A nanobody interface with a sterol-binding protein from Actinospicaceae

A tryptophan on a helix marks this site on the target, a sterol-binding protein from Actinospicaceae. Around it lie hydrophobic helical residues, a stretch of strand and several basic side chains.

Target sequence: MATKDECAAALERLAAKMGGLDDDRRTRNNVERTVSCTVPDLAVAFHGRLKDARLLDVVSYDDVSLLPQAQIRLTIPSDDLPALVDGRLNFVQAWTSGRIKVGASVGDLFRLRKVF

Starting nanobody (VHH): QVQLVESGGGSVQAGGSLRLSCAASGKITSRFVMGWFRQAPGKEREGVAALEVGNGNTYYADSVKGRFTVSLDNAKNTVYLQMNSLKPEDTALYYCAAFEREGDDPDNQVYTLYWGQGTQVTVSA

Modelled complex:
């Protein structure tokens, strides 16, 4: 069972990986989505924004009832979040096995290119 | 749990047609979105077509609009992709996907994903 700090650190590593892209290339798509990640075994959540493949403005919530609504909504066990970020667990396999849950509009499901 | 099995792939010359089939082991209900995705070598997997079972809405990639049609035969529990006017750039491994919505509320957009093994489509010039 990973800790909240381990999950937060994993999200920081993810943000750093995504932030390595060229700034000019990042603005080409202009698509922004709010995203949340609920970690039910820790009763905590994280909220942020995805813009041009960057993860921005990540905020943690110790009271999940205060979590703002998000367009893309993930539910991930504490051990799986660092594993997904570090490439030790495949996102699609975790989703098909029922380890993680994904909430999104049908249009956004259709556009999940980089997840697959 | 739903299992998906694709068939109907093969080799065809440019301008030809193929129909892919995706047989589901469980009943395809109104809670499902059925989709076709494809992956060419060295590329990311991309959405090709999708069908919301409950309302009949369809979605197509711009590159296939007017050429491809997704449909459902509920009696056979099978989703089809009719591919017309095929081009070499349509060459890919084609996957069937099912997104099953949790619960009966159509405003609840949380999905379980089911994925097929894929069927190869090769279009020669």
């Amino acid at each position: 069972m990973a800790t909240k700090d381990e999950c937060a650190a994993a999200l920081e590593r993810l943000a750093a990986k995504m932030g390595g892209l060229d700034d000019d290339r990042r603005t080409r798509n202009n698509v922004e989505r709010t995203v949340s990640c609920t970690v039910p075994d820790l009763a905590v959540a994280f909220h942020g924004r995805l813009k041009d493949a960057r993860l921005l403005d990540v905020v943690s919530y110790d009271d999940v009832s205060l979590l703002p609504q998000a367009q893309i909504r993930l539910t991930i066990p504490s051990d799986d979040l660092p594993a997904l970020v570090d490439g030790r667990l495949n996102f699609v396999q975790a989703w098909t096995s029922g380890r993680i849950k994904v909430g999104a509009s049908v249009g956004d499901l259709f556009r999940l290119r980089k997840v697959f | 749990q739903v299992q998906l099995v694709e068939s109907g792939g093969g080799s065809v010359q440019a301008g030809g047609s193929l129909r892919l089939s995706c047989a589901a082991s469980g009943k395809i209900t109104s809670r499902f979105v059925m989709g076709w995705f494809r992956q060419a070598p060295g590329k990311e997997r991309e959405g090709v077509a999708a069908l919301e079972v409950g309302n009949g809405n369809t979605y197509y990639a711009d590159s296939v609009k007017g050429r491809f049609t997704v449909s459902l035969d509920n009696a056979k529990n099978t989703v089809y992709l009719q591919m017309n006017s095929l081009k070499p750039e349509d060459t890919a491994l084609y996957y069937c996907a099912a997104f099953e919505r949790e619960g009966d509320d159509p405003d609840n957009q949380v999905y379980t994903l089911y994925w097929g093994q894929g069927t190869q489509v090769t279009v020669s010039a």

All structures and binding outcomes here are computed, not measured. Numbering is sequential along each chain and follows no antibody scheme.

Initially, the binder's CDR3 meets target W95, L109 and the segment from K101 to A104, while CDR1 and CDR2 cover target V106 and F110. Framework residues reach target R113, K114 and F116. Each candidate is made from, and compared with, the best design so far, called the reference.

1. The mutations are F99->Y and Y114->T, both in CDR3, and the predicted hold on the target is far looser. Binder F99 originally rests against target W95, L109 and F116, whereas Y114 has no steady partner. A hydroxyl may be unwelcome in that nonpolar patch, but the candidate cannot be placed reliably, and either mutation could be responsible.

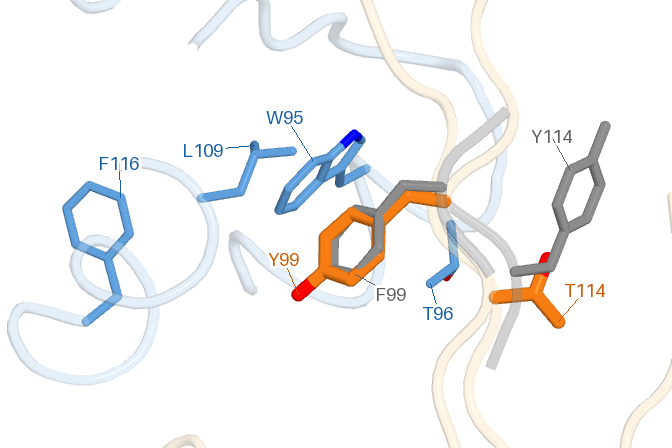
F99->Y and Y114->T near target W95, T96, L109 and F116, with old side chains gray, new ones orange and target residues blue. Here and below, any dashes link polar atoms that lie close in one sampled model; the description keeps to bonds found in a majority of the models.

2. If F99->L and Y114->K are applied, binding is expected to go down. L99 keeps target W95 but loses L109 and F116, suggesting that leucine covers less of the patch than the ring does. New hydrogen bonds from binder K114 and W115 to target T96 do not compensate.

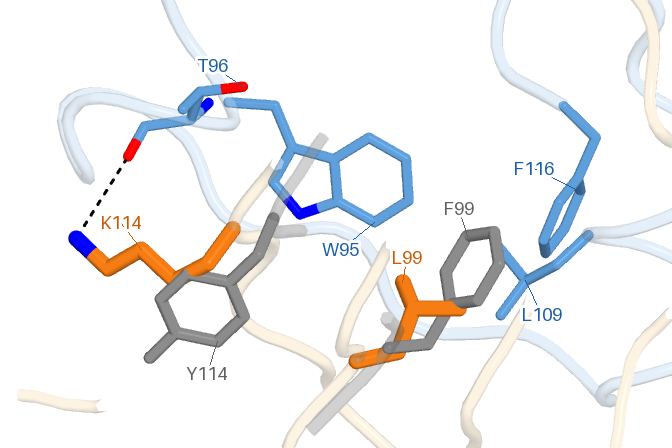
F99->L and Y114->K with target W95, T96, L109 and F116.

3. Engineered into the reference, the CDR2 mutation E52->Y loosens predicted binding. Both side chains lie against target V106, but binder Y59 loses its own contact there, although binder F37 gains target F110. The bulky ring may crowd its neighbour.

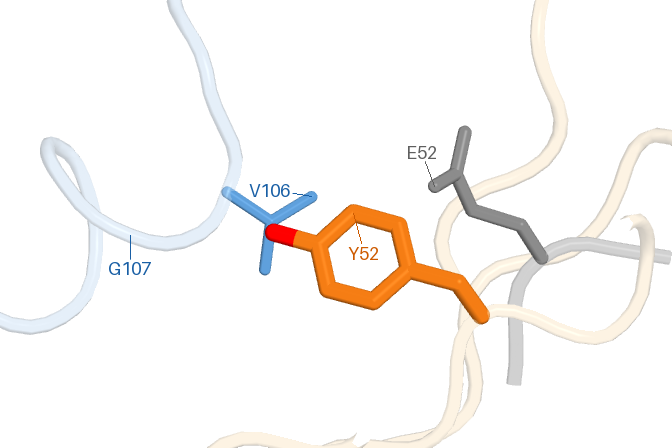
E52->Y beside target V106 and G107.

4. The change is L113->D in CDR3, and the modelled hold is much weaker. Leucine sits against target W95 and T96, where a short, charged side chain would probably be costly to bury. No dependable bound arrangement emerges for this candidate.

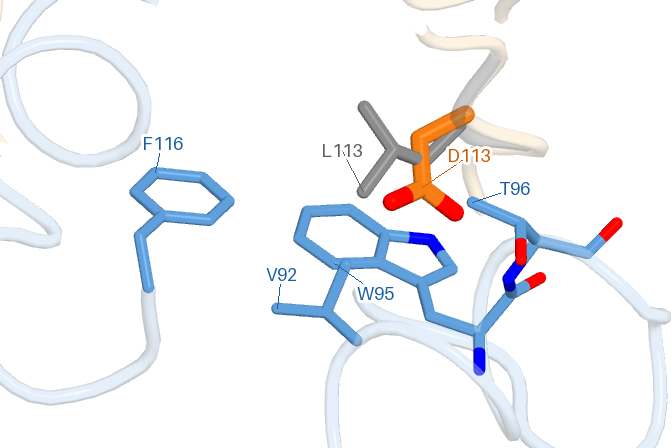
L113->D laid onto the reference pose, with target V92, W95, T96 and F116.

5. If A50->M and Y59->N are made in CDR2, predicted binding stays about flat. Methionine keeps target F110 and extends to L109, while N59 gives up target V106 and only grazes F110. The salt bridge from binder E46 to target R113 also goes. Gains and losses may cancel, and the starting design remains the reference.

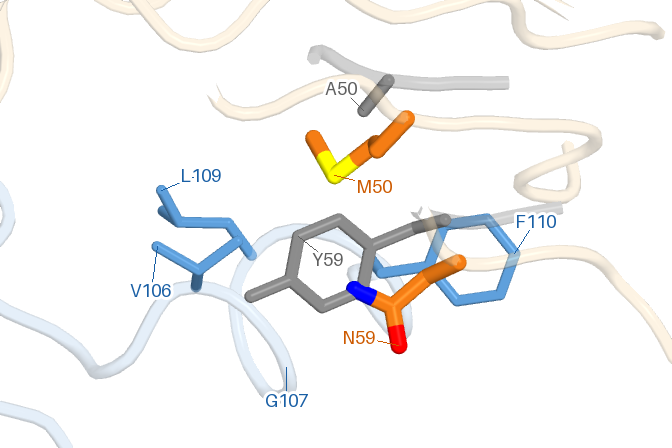
A50->M and Y59->N with target V106, G107, L109 and F110.

6. Introduced together, V33->M in CDR1 and Y111->L in CDR3 greatly loosen computed binding. In the reference, V33 touches target V106, and Y111 lies against target L109 while its backbone bonds to target W95 and V102. Losing the ring could unsettle this arrangement, but the new pose is uncertain and the mutations cannot be separated.

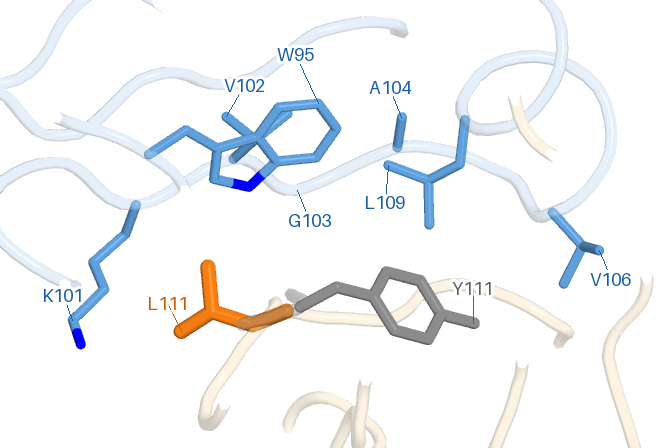
Y111->L with target W95, K101 to A104, V106 and L109.

7. The mutations are D107->N and Y111->W in CDR3, and the predicted hold is tighter. Tryptophan preserves the tyrosine's contacts, reaches target V106 and adds a hydrogen bond to the backbone of target A104, plausibly through its indole NH. N107 only brushes target Q69 and R73, but binder N108 and Q109 now bond to R73. Binder E44 and E46 lose target K114 and R113, respectively. The indole is an attractive but unisolated explanation, and both mutations enter the reference.

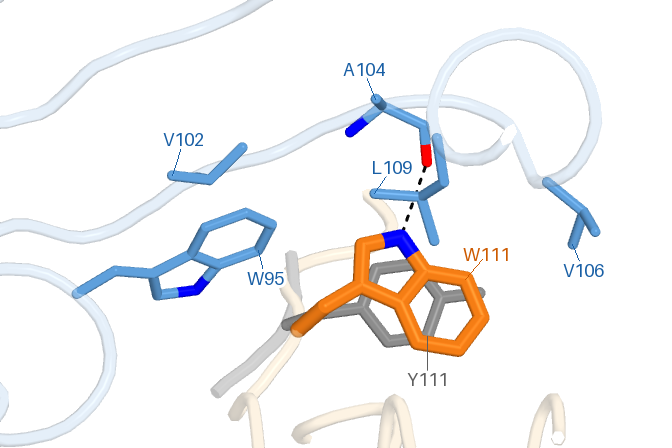
Y111->W with target W95, V102, A104, V106 and L109.

8. With E52->L and L113->I applied, binding is predicted to fall. L52 still meets target V106, and I113 still meets target W95 and T96. Elsewhere, binder Y59 loses target F110, while binder E46 regains its salt bridge and V110 meets target K101. These mixed changes offer no clear cause.

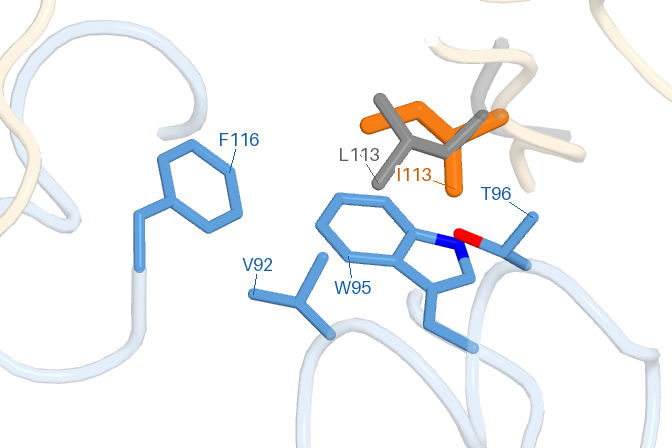
L113->I with target V92, W95, T96 and F116.

9. Built into CDR3, F99->M and V110->L sharply weaken modelled binding. M99 retains target L109 but loses W95 and F116, whereas position 110 only skims the target strand before and after. Loss of the aromatic ring is the likelier cause.

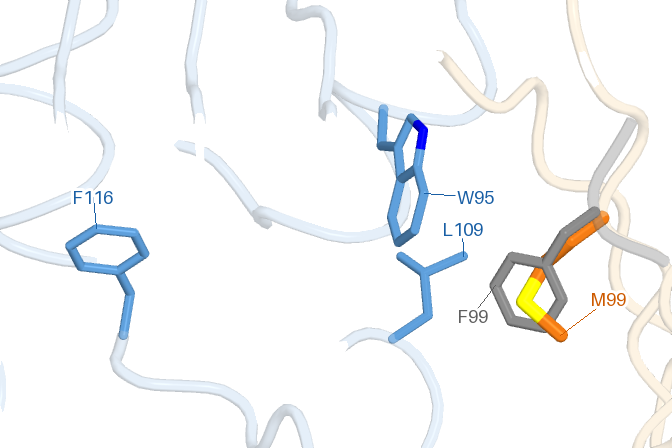
F99->M with target W95, L109 and F116.

10. The mutation is E52->V, and the computed hold is tighter. Valine touches target V106 just as glutamate does, so the contacts alone do not explain the gain. A compact, uncharged side chain may suit this nonpolar spot better than glutamate or the larger tyrosine and leucine. V52 is carried forward.

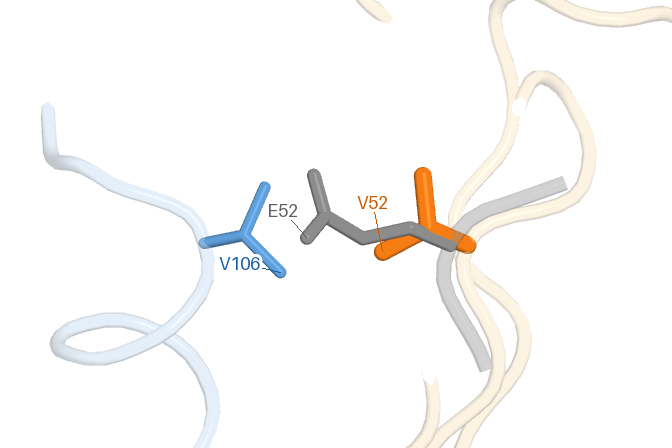
E52->V beside target V106.

11. If V33->N and N107->T are applied, binding is expected to drop steeply. N33 still meets target V106, now with a polar amide that is probably ill suited to it. T107 loses a faint contact with target Q69, binder N108 and Q109 lose their bonds to target R73, and binder L113 leaves target T96. New contacts with target G103 and S105 do not make up the difference.

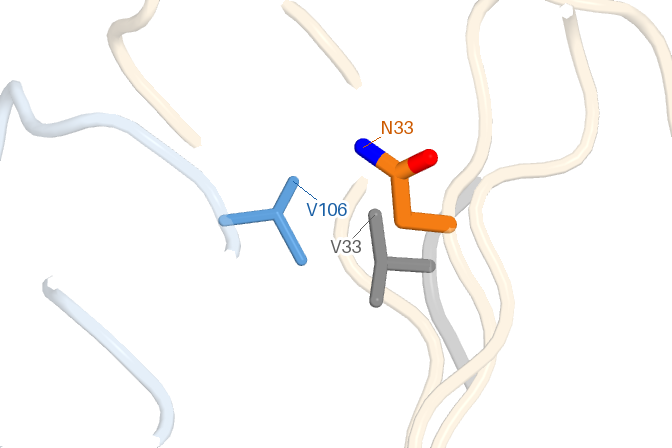
V33->N beside target V106.

12. Engineered into the reference, Y59->L greatly loosens predicted binding. Tyrosine spans target V106, G107 and F110, whereas leucine reaches only F110, and binder E102 loses its salt bridge to target K101. This helical surface appears to favour a broad, flat ring.

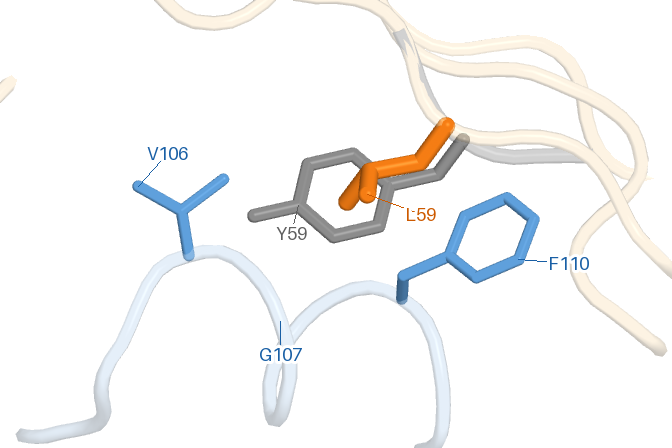
Y59->L with target V106, G107 and F110.

13. The changes are Y59->F and V110->L, and the modelled hold is looser. F59 keeps target V106 and F110 but not G107, hinting at a role for the hydroxyl. L110 also gives up valine's contact with target K101, so the cost may be shared.

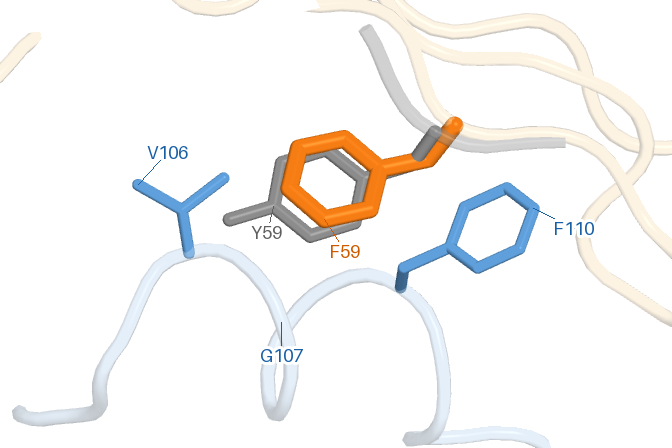
Y59->F with target V106, G107 and F110.

14. If M34->L in CDR1 and Q109->P in CDR3 are applied, predicted binding goes up. Position 34 has no steady target contact in either form, and P109 keeps the backbone hydrogen bonds to target R73 and A104. Binder N108 switches its bond from target R73 to Q69. Proline may stiffen the loop in its bound shape, although L34 could also help indirectly. Both join the reference.

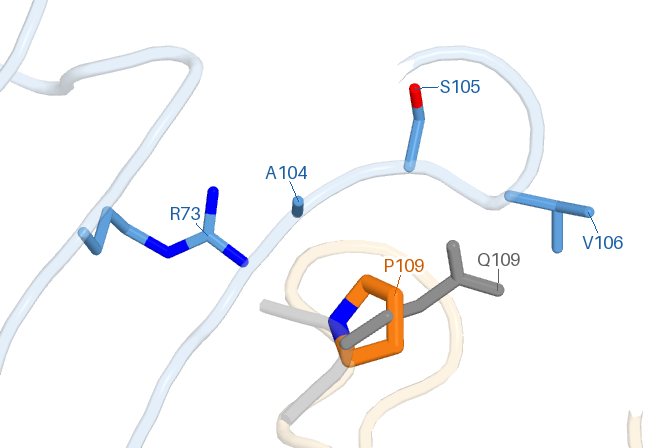
Q109->P with target R73, A104, S105 and V106.

15. Placed in the reference, V110->D weakens computed binding. Both residues only skim the target strand, but the salt bridge from binder E102 to target K101 disappears, while binder N108 settles against target R73. Aspartate may support the extended backbone here less well than valine does.

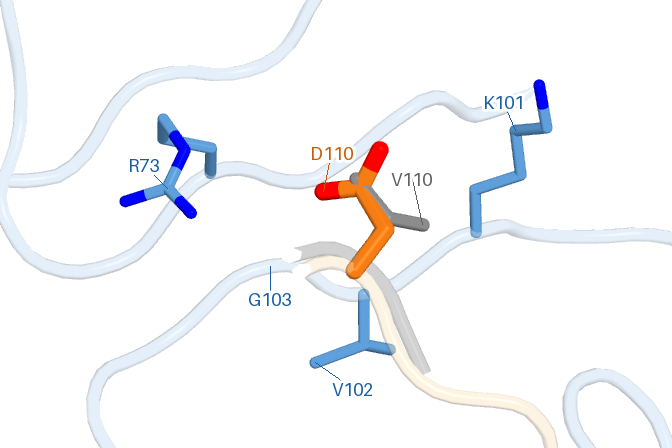
V110->D with target R73, K101, V102 and G103.

16. The mutations are N108->Y and L113->F in CDR3, and the predicted hold is looser. Y108 trades a hydrogen bond to target Q69 for packing against Q69 and R73. F113 adds target F116 to leucine's partners V92, W95 and T96. Binder E44 gains target K114, but E46 loses its salt bridge to target R113. The lost polar bonds may outweigh the added packing.

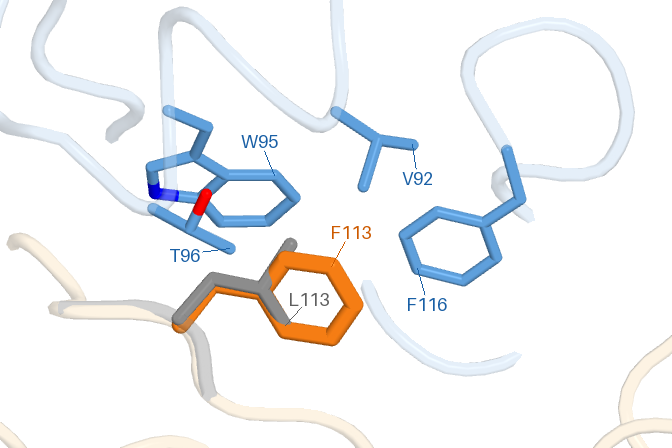
L113->F with target V92, W95, T96 and F116.

17. With F99->I and V110->I applied, binding is expected to fall sharply. I99 holds target W95 but loses L109, while position 110 keeps the same marginal contacts. An aliphatic residue again seems unable to bridge the patch as phenylalanine does, though its effect is not isolated.

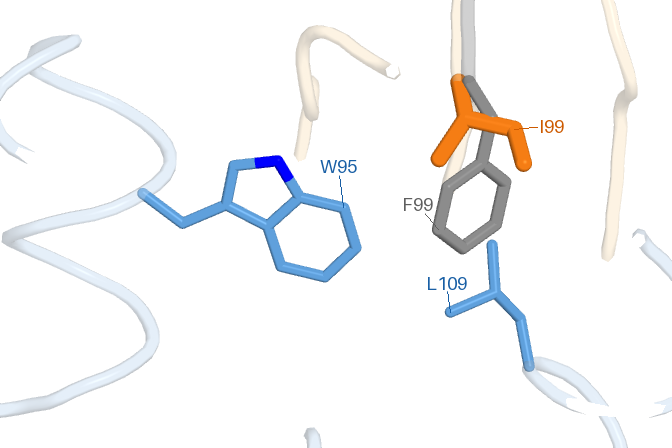
F99->I with target W95 and L109.

18. Introduced together, A50->V and W111->F greatly loosen modelled binding. V50 meets target F110 as alanine does. F111 keeps its backbone bonds and target L109, but loses target V106 and the hydrogen bond to A104, which a phenyl ring cannot donate. This points to the indole, although crowding at position 50 is not excluded.

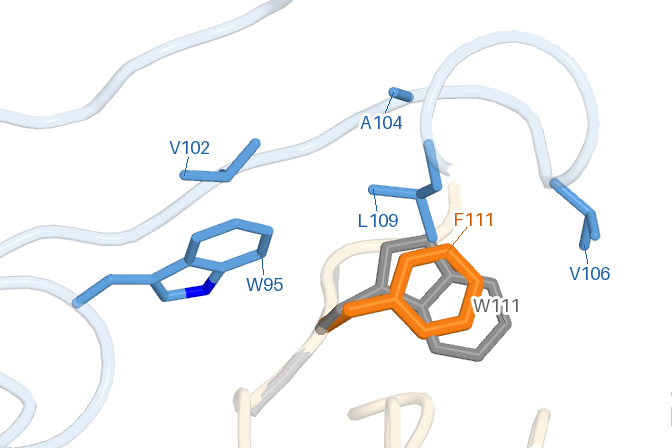
W111->F with target W95, V102, A104, V106 and L109.

The best design overall is candidate 14, which carries M34->L, E52->V, D107->N, Q109->P and Y111->W. It is predicted to bind far better than the start, and its interface is modelled with confidence.

Final sequence: QVQLVESGGGSVQAGGSLRLSCAASGKITSRFVLGWFRQAPGKEREGVAALVVGNGNTYYADSVKGRFTVSLDNAKNTVYLQMNSLKPEDTALYYCAAFEREGDDPNNPVWTLYWGQGTQVTVSA

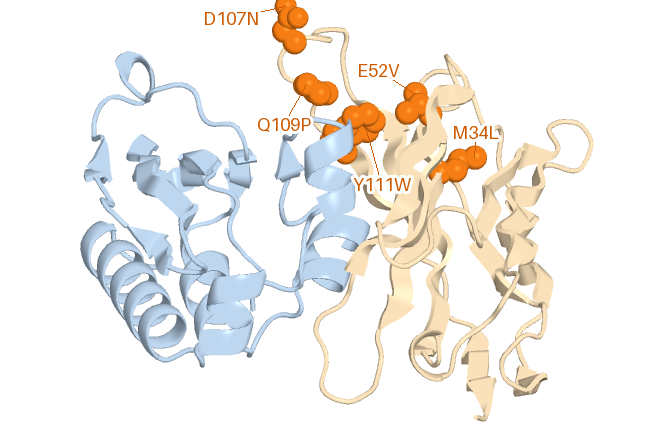
The final complex, with the target pale blue, the binder pale orange and side chains that differ from the start as orange spheres.

For this target, the predictions favour a binder that combines aromatic packing with backbone hydrogen bonds. In CDR3, they favour phenylalanine at 99 across target W95 and L109, tryptophan at 111 against target V106 and L109 and bonded to A104, and leucine at 113 against target V92, W95 and T96. Proline at 109 and valine at 110 suit the stretch beside the target strand, though proline's benefit is seen only together with L34. Around target V106 and F110, the preferred binder residues are tyrosine at 59 and compact valines at 33 and 52. At the rim, binder E46, E102 and N108 provide polar partners for target R113, K101 and Q69, respectively.

The predictions disfavour aspartate at binder positions 110 and 113, a bulky residue at 52, leucine at 59, and candidates that replace F99 or shrink the ring at 111. Added contact alone is no assurance of tighter predicted binding, particularly when hydrogen bonds or salt bridges are lost along the way.